# Nanobody design against class IV adenylate cyclase

The target was class IV adenylate cyclase: MFNKHNIEIKAKVDNPDFIRKILRELSAEFRGIDHQIDTYFKARQGRLKIREGNIENYLIYYERENKKTPKKSDLILCEINNNLKNTFHKAFNIMCVVRKKREIYFIDNIKFHIDNVAKLGSFVEIEAMFTTPNNIDAYKQVEKFMKLFNIKNDSIIKCSYSDMLTNEISNSYHLRILRIVDKLKNSFGTAYNQYKHFSSFFLSK

The starting nanobody, numbered sequentially along its chain: EVQLVESGGGVVQPGGSLRLSCVASRILDDDDIMAWYRQTPGNQRDWLATILSPDSKRYADSVKGRFTVSRDNAKNTVYLQMNSLRPEDTALYYCRDLLNNYWGQGTLVTVSS

The predicted pose of the binder on its target:
Amino acid sequence: MFNKHNIEIKAKVDNPDFIRKILRELSAEFRGIDHQIDTYFKARQGRLKIREGNIENYLIYYERENKKTPKKSDLILCEINNNLKNTFHKAFNIMCVVRKKREIYFIDNIKFHIDNVAKLGSFVEIEAMFTTPNNIDAYKQVEKFMKLFNIKNDSIIKCSYSDMLTNEISNSYHLRILRIVDKLKNSFGTAYNQYKHFSSFFLSK
Amino acid sequence: EVQLVESGGGVVQPGGSLRLSCVASRILDDDDIMAWYRQTPGNQRDWLATILSPDSKRYADSVKGRFTVSRDNAKNTVYLQMNSLRPEDTALYYCRDLLNNYWGQGTLVTVSS
Repeated sequence: MFNKHNIEIKAKVDNPDFIRKILRELSAEFRGIDHQIDTYFKARQGRLKIREGNIENYLIYYERENKKTPKKSDLILCEINNNLKNTFHKAFNIMCVVRKKREIYFIDNIKFHIDNVAKLGSFVEIEAMFTTPNNIDAYKQVEKFMKLFNIKNDSIIKCSYSDMLTNEISNSYHLRILRIVDKLKNSFGTAYNQYKHFSSFFLSK
Repeated sequence: EVQLVESGGGVVQPGGSLRLSCVASRILDDDDIMAWYRQTPGNQRDWLATILSPDSKRYADSVKGRFTVSRDNAKNTVYLQMNSLRPEDTALYYCRDLLNNYWGQGTLVTVSS
């Protein structure tokens, strides 16, 4: 178990290759690609999840402000094994599952994520880690990289991927209902066309 | 609009040293990100070094240990100190303001006997 404090921002990205090029030109340390499955559980406050990844494998509790500016995040991380994961999966109802491919980079105290998140698309995260109560330098570091990556205010995401997926699931059920209706219309059309062909065949005789 | 003017290029023998200067037409401060690139004929510009802040400097593997980037904000100037120069360092050298994406005109460095 360990505590982590950072200033962070998350933004939707249309061209992650642009950010990769900048990170290469700054000789950022590439730590690998983590294929993460984050399973969220209901918590009294904050967010509680189990992360199953090939690089990170933790039970994670975090508190984070819901705003569109660089924001503080306070995390408690606990290493987890398969028995604990299985226990949680059997004992508790799952709120949400987030699946993503995460590229991890470092420049000094700053962690960068280039995420491809299932059903949501591509995102960048900038996390400036700090160890003191005064985090003014960490805010400035995040703001500087937001400018360098050309992150626009309207691309900034104030909520979690789990919040976004919950909204997408609601919209998906609506869209699935519309598609079922369209399928029924097409099936009636197909049946009519088959009847029409069948009738024409017998009548032509 | 920002103008960047490089200077300090010239002819030097292998093993020699040069210091390039880049003077900006605007006030530079510690929040500015300034970088150096070089280009040989027919090739794209290669990144060499970036100064992110007084305490954060990054270098390409090809120049690490030989080149040093620095900044004097009182003079609105960024420097590239080049030591142990090799013939393959012969190129046109450019300064770049990364946050605003401005380039200088370049200064020529020739390393030959």

All structures and binding outcomes here are computed predictions, not measurements.

## Round 1: T50->I + S53->N

The predicted effect of this pair of CDR2 swaps was negative, and the starting sequence remained the working design. Binder T50 had rested against target L26, while S53 only grazed target K144. The variant could not be placed reliably on the target. Isoleucine is bulkier than threonine and lacks its hydroxyl, so it may have fitted poorly beside L26, but neither swap was tested alone.

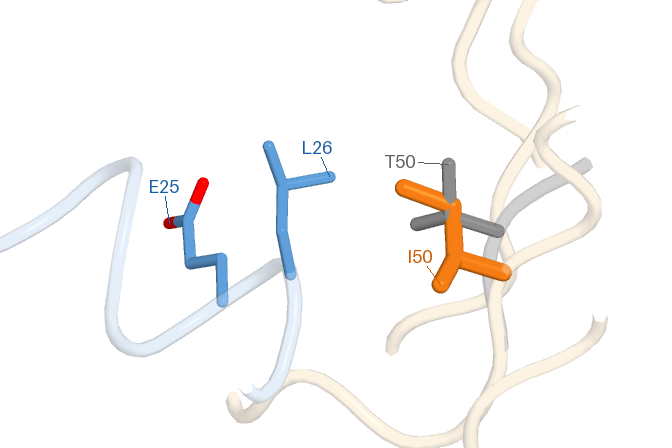
T50->I near target E25 and L26, with the old side chain gray, the new one orange and target residues blue. These views use one predicted model apiece and draw its polar contacts as dashes; the text goes by what most predictions agree on, which may be fewer bonds.

## Round 2: D31->P + L99->I

With these swaps the modelled interface deteriorated, and both were dropped. In CDR3, binder L99 had lain against K147 and L148 on a target helix, and in CDR1, D31 had brushed target K144. No dependable pose emerged for the variant. Proline restricts the backbone and isoleucine branches closer to it than leucine does, so either could have disturbed a loop facing this helix.

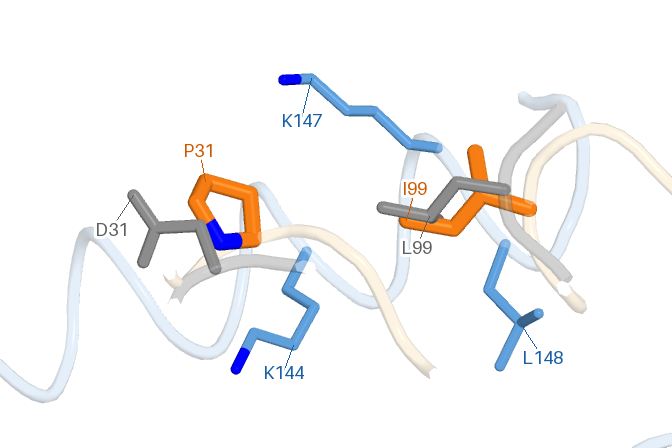
L99->I and D31->P with target K144, K147 and L148.

## Round 3: N100->D

This CDR3 swap was expected to give a weaker binder and was not kept. Binder N100 had made no lasting contact with the target, and the variant's position was uncertain. An acid near target K147 might seem suitable, and the contacts did not explain the loss.

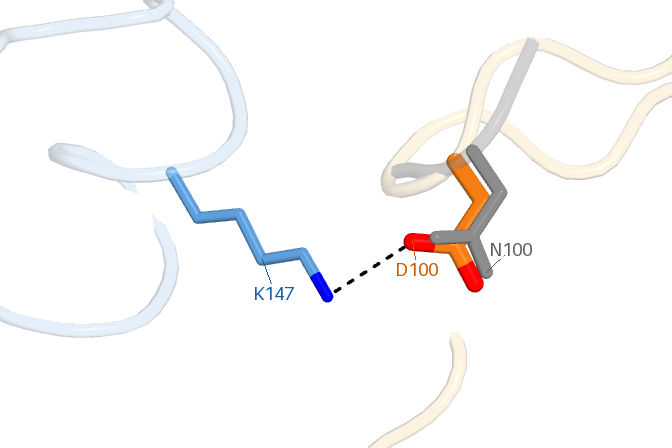
N100->D beside target K147.

## Round 4: L98->Q

The modelled interaction got stronger with this CDR3 swap, and the variant became the working design. Binder Q98 leaned on target L148, as the leucine had done. Elsewhere, binder D30 gained a backbone hydrogen bond to target K144. Glutamine keeps a short nonpolar stretch for packing but ends in a polar amide. Any benefit may have come indirectly, through the way the neighbouring loops settled.

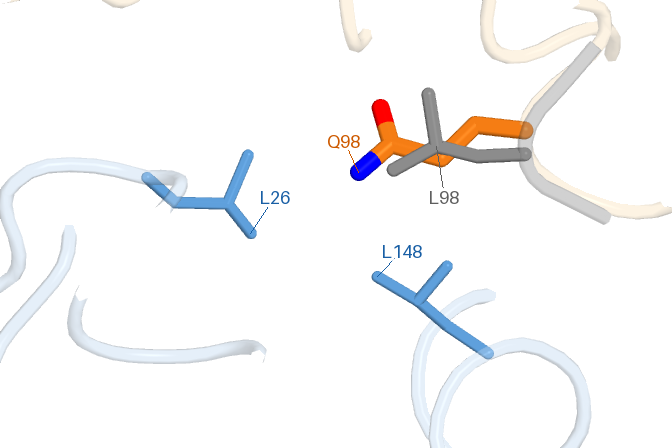
L98->Q with target L26 and L148.

## Round 5: D55->N + N100->D + N101->D

Together, these swaps left the modelled interface essentially unchanged, so the working design stayed as it was. Binder position 55 in CDR2 and positions 100 and 101 in CDR3 formed no persistent target contacts before or after. N100->D had been unfavorable alone in round 3, so its effect appeared to depend on the surrounding sequence.

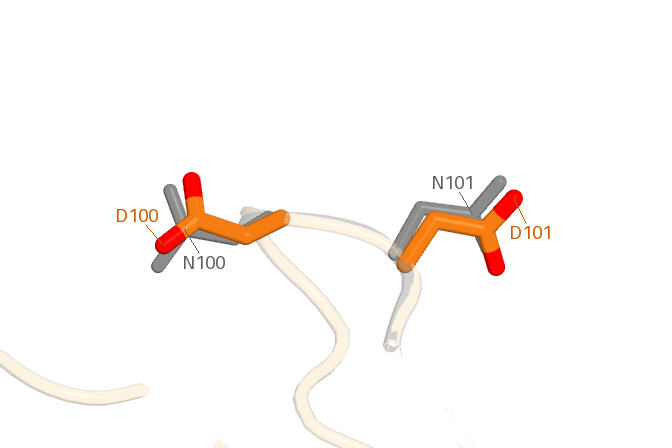
N100->D and N101->D, with no target residue close enough to be drawn.

## Round 6: D31->E + Y59->I

The predicted effect was negative, and the pair was discarded. Binder D31 had lightly touched target K140 and K144, and the longer glutamate made similarly faint contact with K144 and K147, forming no salt bridge. In CDR2, the backbone hydrogen bond from binder Y59 to target S27 disappeared with isoleucine, and neighbouring R58 stopped packing against target L26. Loosening of this stretch of CDR2 was a plausible cause, although the swaps were not separated.

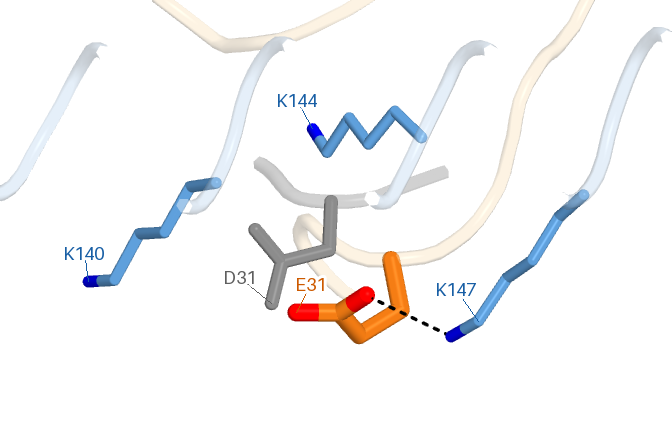
D31->E among target K140, K144 and K147.

## Round 7: I33->V

This CDR1 swap was predicted to be neutral and was not adopted. Binder I33 had sat against target L148, while valine reached both L148 and K144. Valine is a carbon shorter but still branched and hydrophobic, which apparently served equally well against this helix.

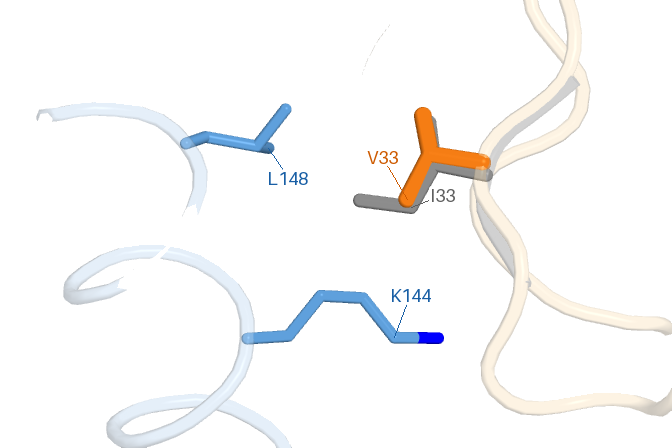
I33->V facing target K144 and L148.

## Round 8: D29->T + K57->L

The modelled interface improved, and both swaps entered the working design. Neither binder position 29 in CDR1 nor position 57 in CDR2 engaged the target consistently, with either the old or the new side chain. Direct contacts therefore offered no explanation. Removing the charges may have influenced loop shape, but the gain could be credited only to the pair.

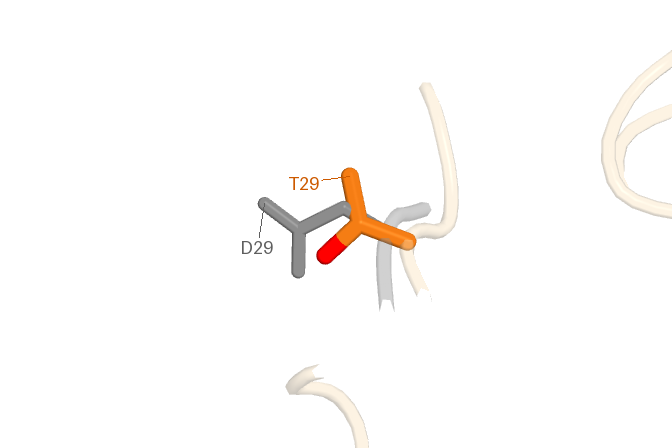
D29->T, with no target residue near enough to be shown.

## Round 9: P54->A + Q98->Y

This variant was expected to be a much weaker binder, and the working design was retained. Binder Q98 had packed against target L148, whereas P54 had no regular partner on the target. The variant found no convincing pose. A tyrosine ring may have been too large for a site that accepted leucine and glutamine, or losing the proline may have made CDR2 too flexible.

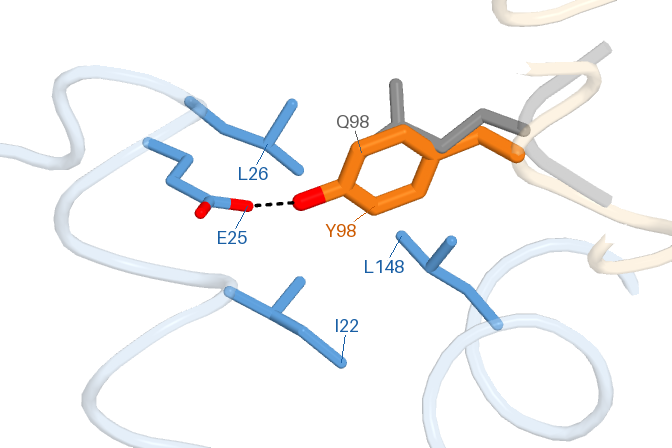
Q98->Y with target I22, E25, L26 and L148.

## Round 10: I33->V

Tried on the updated working design, this swap again made no appreciable predicted difference and was left out. The contact at binder position 33 moved from target L148 with isoleucine to target K144 with valine. The hydrocarbon part of a lysine can serve as a packing surface, so the exchange may have been roughly even.

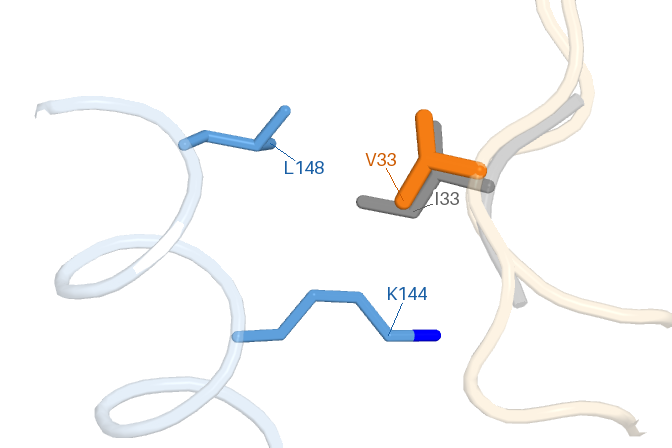
I33->V alongside target K144 and L148.

## Round 11: I33->Y + L52->Y + S56->G

The modelled interface deteriorated sharply, and none of these swaps was carried forward. Binder I33 had contacted target L148. In CDR2, L52 had nestled against target L26 and F145 and made a backbone hydrogen bond to K144, while S56 had hydrogen-bonded to D108 in a target loop. The variant had no trustworthy placement. The aromatic rings could have crowded the hydrophobic patch, and glycine removed the serine hydroxyl, but the individual costs were unknown.

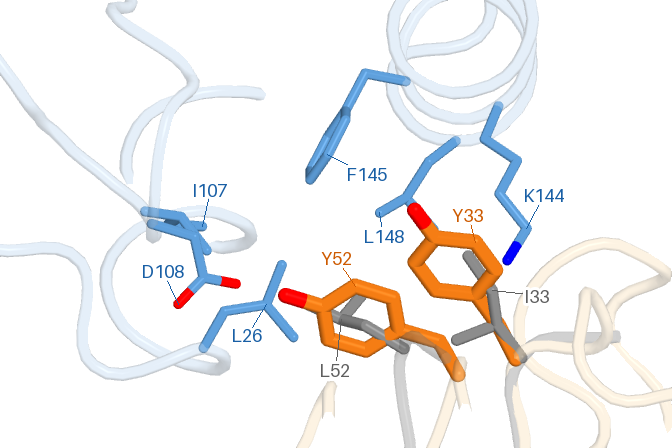
L52->Y and I33->Y laid onto the earlier design's pose, with target L26, D108, K144, F145 and L148.

## Round 12: L52->D + R96->H

Here the predicted effect was strongly negative, and the working design stood. Binder L52 had occupied the nonpolar patch at target L26 and F145. R96 in CDR3, which formed a salt bridge with target E25 in the starting design, by now only skimmed it. The variant's pose could not be resolved. Burying aspartate among hydrophobic side chains is usually costly, though the shorter, mostly uncharged histidine at 96 may also have contributed.

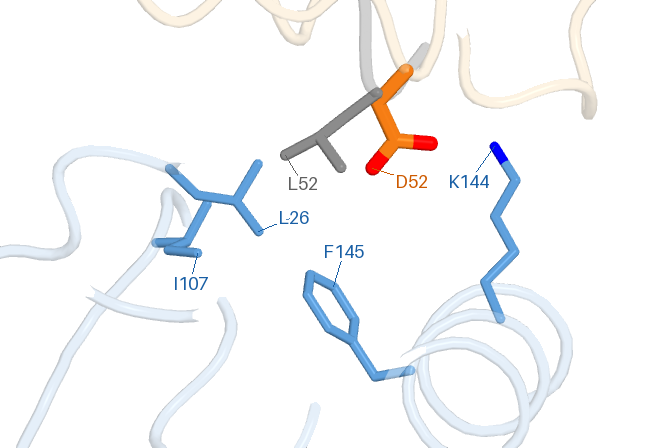
L52->D overlaid on the earlier design's pose, with target L26, I107, K144 and F145.

## Round 13: I33->V + D55->N + N100->E

The modelled interaction got stronger, and all three swaps joined the working design. Binder N100 had scarcely reached target K147, but the longer, negatively charged glutamate formed a salt bridge with it. V33 again packed against target K144 in place of L148, and position 55 still had no stable contact. Since I33->V had been neutral alone, the salt bridge was an attractive explanation, but this round did not isolate it.

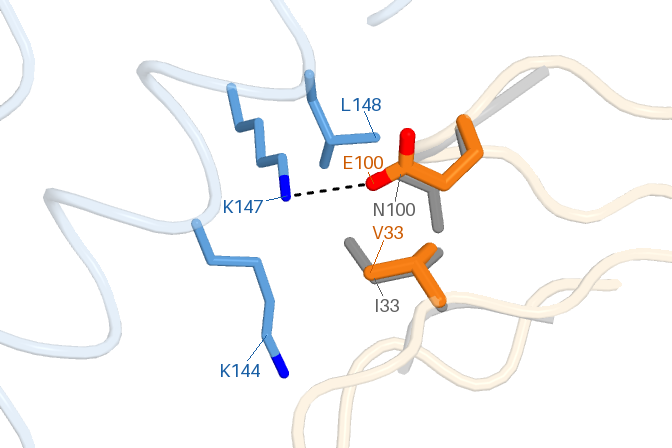
I33->V and N100->E with target K144, K147 and L148.

## Round 14: L52->Y + S56->K + E100->D

A much weaker binder was expected from this combination, which was set aside. It altered binder L52 against target L26 and F145, the S56 hydrogen bond to target D108, and the E100 salt bridge to target K147. No credible pose was obtained. Lysine could in principle pair with D108 but needs much more room than serine, and aspartate has less reach than glutamate. L52->Y was shared with round 11, making crowding there a suspect without proving it.

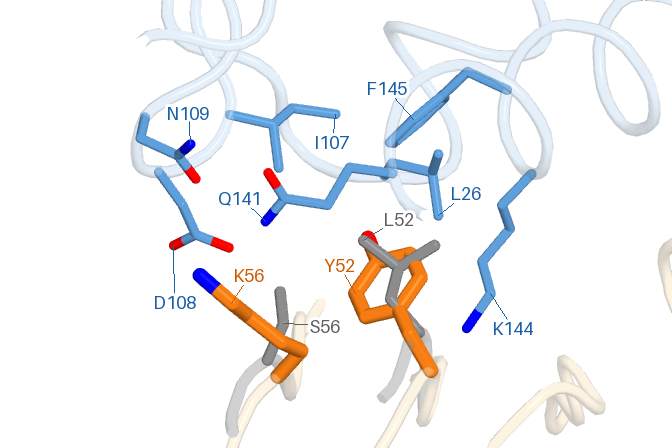
L52->Y and S56->K laid onto the earlier design's pose, with target L26, I107, D108, K144 and F145.

## Round 15: Q98->L

Restoring leucine left the modelled interaction about as strong as before, and the working design kept glutamine. Binder Q98 had packed against target L148, which leucine only brushed, and framework residue Y37 lost its packing against target E25. The advantage of glutamine in round 4 thus seemed to depend on the rest of the sequence.

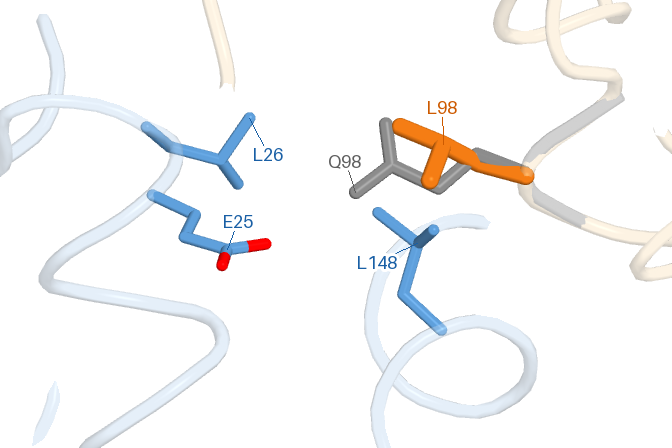
Q98->L near target E25, L26 and L148.

## Round 16: Q98->L + E100->N

The predicted effect of this double reversion was neutral, so the working design was unchanged. Binder L98 again made only glancing contact with target L148, and N100 lost the salt bridge to target K147. That loss carried no evident cost, which cast doubt on the salt bridge as the sole source of the gain in round 13.

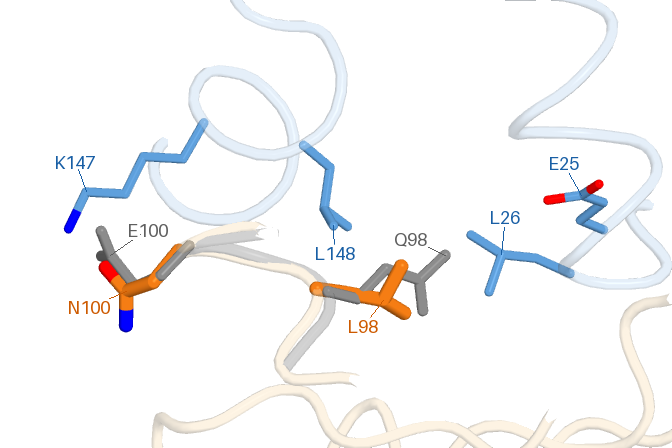
Q98->L and E100->N with target E25, L26, K147 and L148.

## Final design

The best design overall came from round 13 and carried D29->T + I33->V + D55->N + K57->L + L98->Q + N100->E. It was expected to be a much stronger binder than the starting nanobody, with moderate confidence in its modelled interface.

Its sequence was: EVQLVESGGGVVQPGGSLRLSCVASRILTDDDVMAWYRQTPGNQRDWLATILSPNSLRYADSVKGRFTVSRDNAKNTVYLQMNSLRPEDTALYYCRDQLENYWGQGTLVTVSS

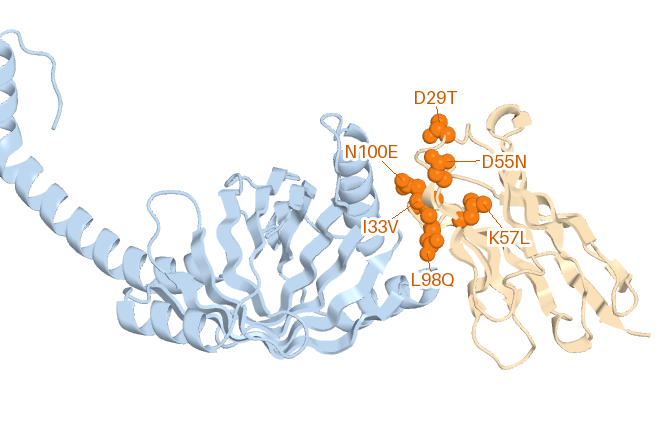
The whole final complex, with the target pale blue, the binder pale orange and the side chains that differ from the start as orange spheres.

## What this target wants from a binder

The predictions favored a binder that covered the hydrophobic patch of target L26, F145 and L148 and met the polar groups around it. Binder T50 and L52 packed against L26, with L52 also reaching F145. Along the target helix from K144 to L148, the favored residues were valine or isoleucine at binder position 33, glutamine or leucine at 98, and leucine at 99. Binder D30 and L52 added backbone hydrogen bonds to target K144. Glutamate at 100 could pair with target K147 but appeared dispensable.

On the polar side, the binder's framework aromatics Y37 and W47 packed against and hydrogen-bonded to target E25. The small hydroxyl side chain of binder S56 and the positive charge of R58 complemented target D108. R58 also lay against target L26 and I107, and both it and Y59 hydrogen-bonded to target S27. Y37, W47 and R58 were never swapped, so their importance was inferred from contacts alone.

The predictions disfavored variants with tyrosine at binder positions 33, 52 or 98, aspartate at 52, or replacements for T50, S56, Y59 or L99. All of these came in combinations, so they are cautions rather than individual rules. Overall, the models favored keeping the compact hydrophobic centre and its hydrogen bonds while varying the residues around it.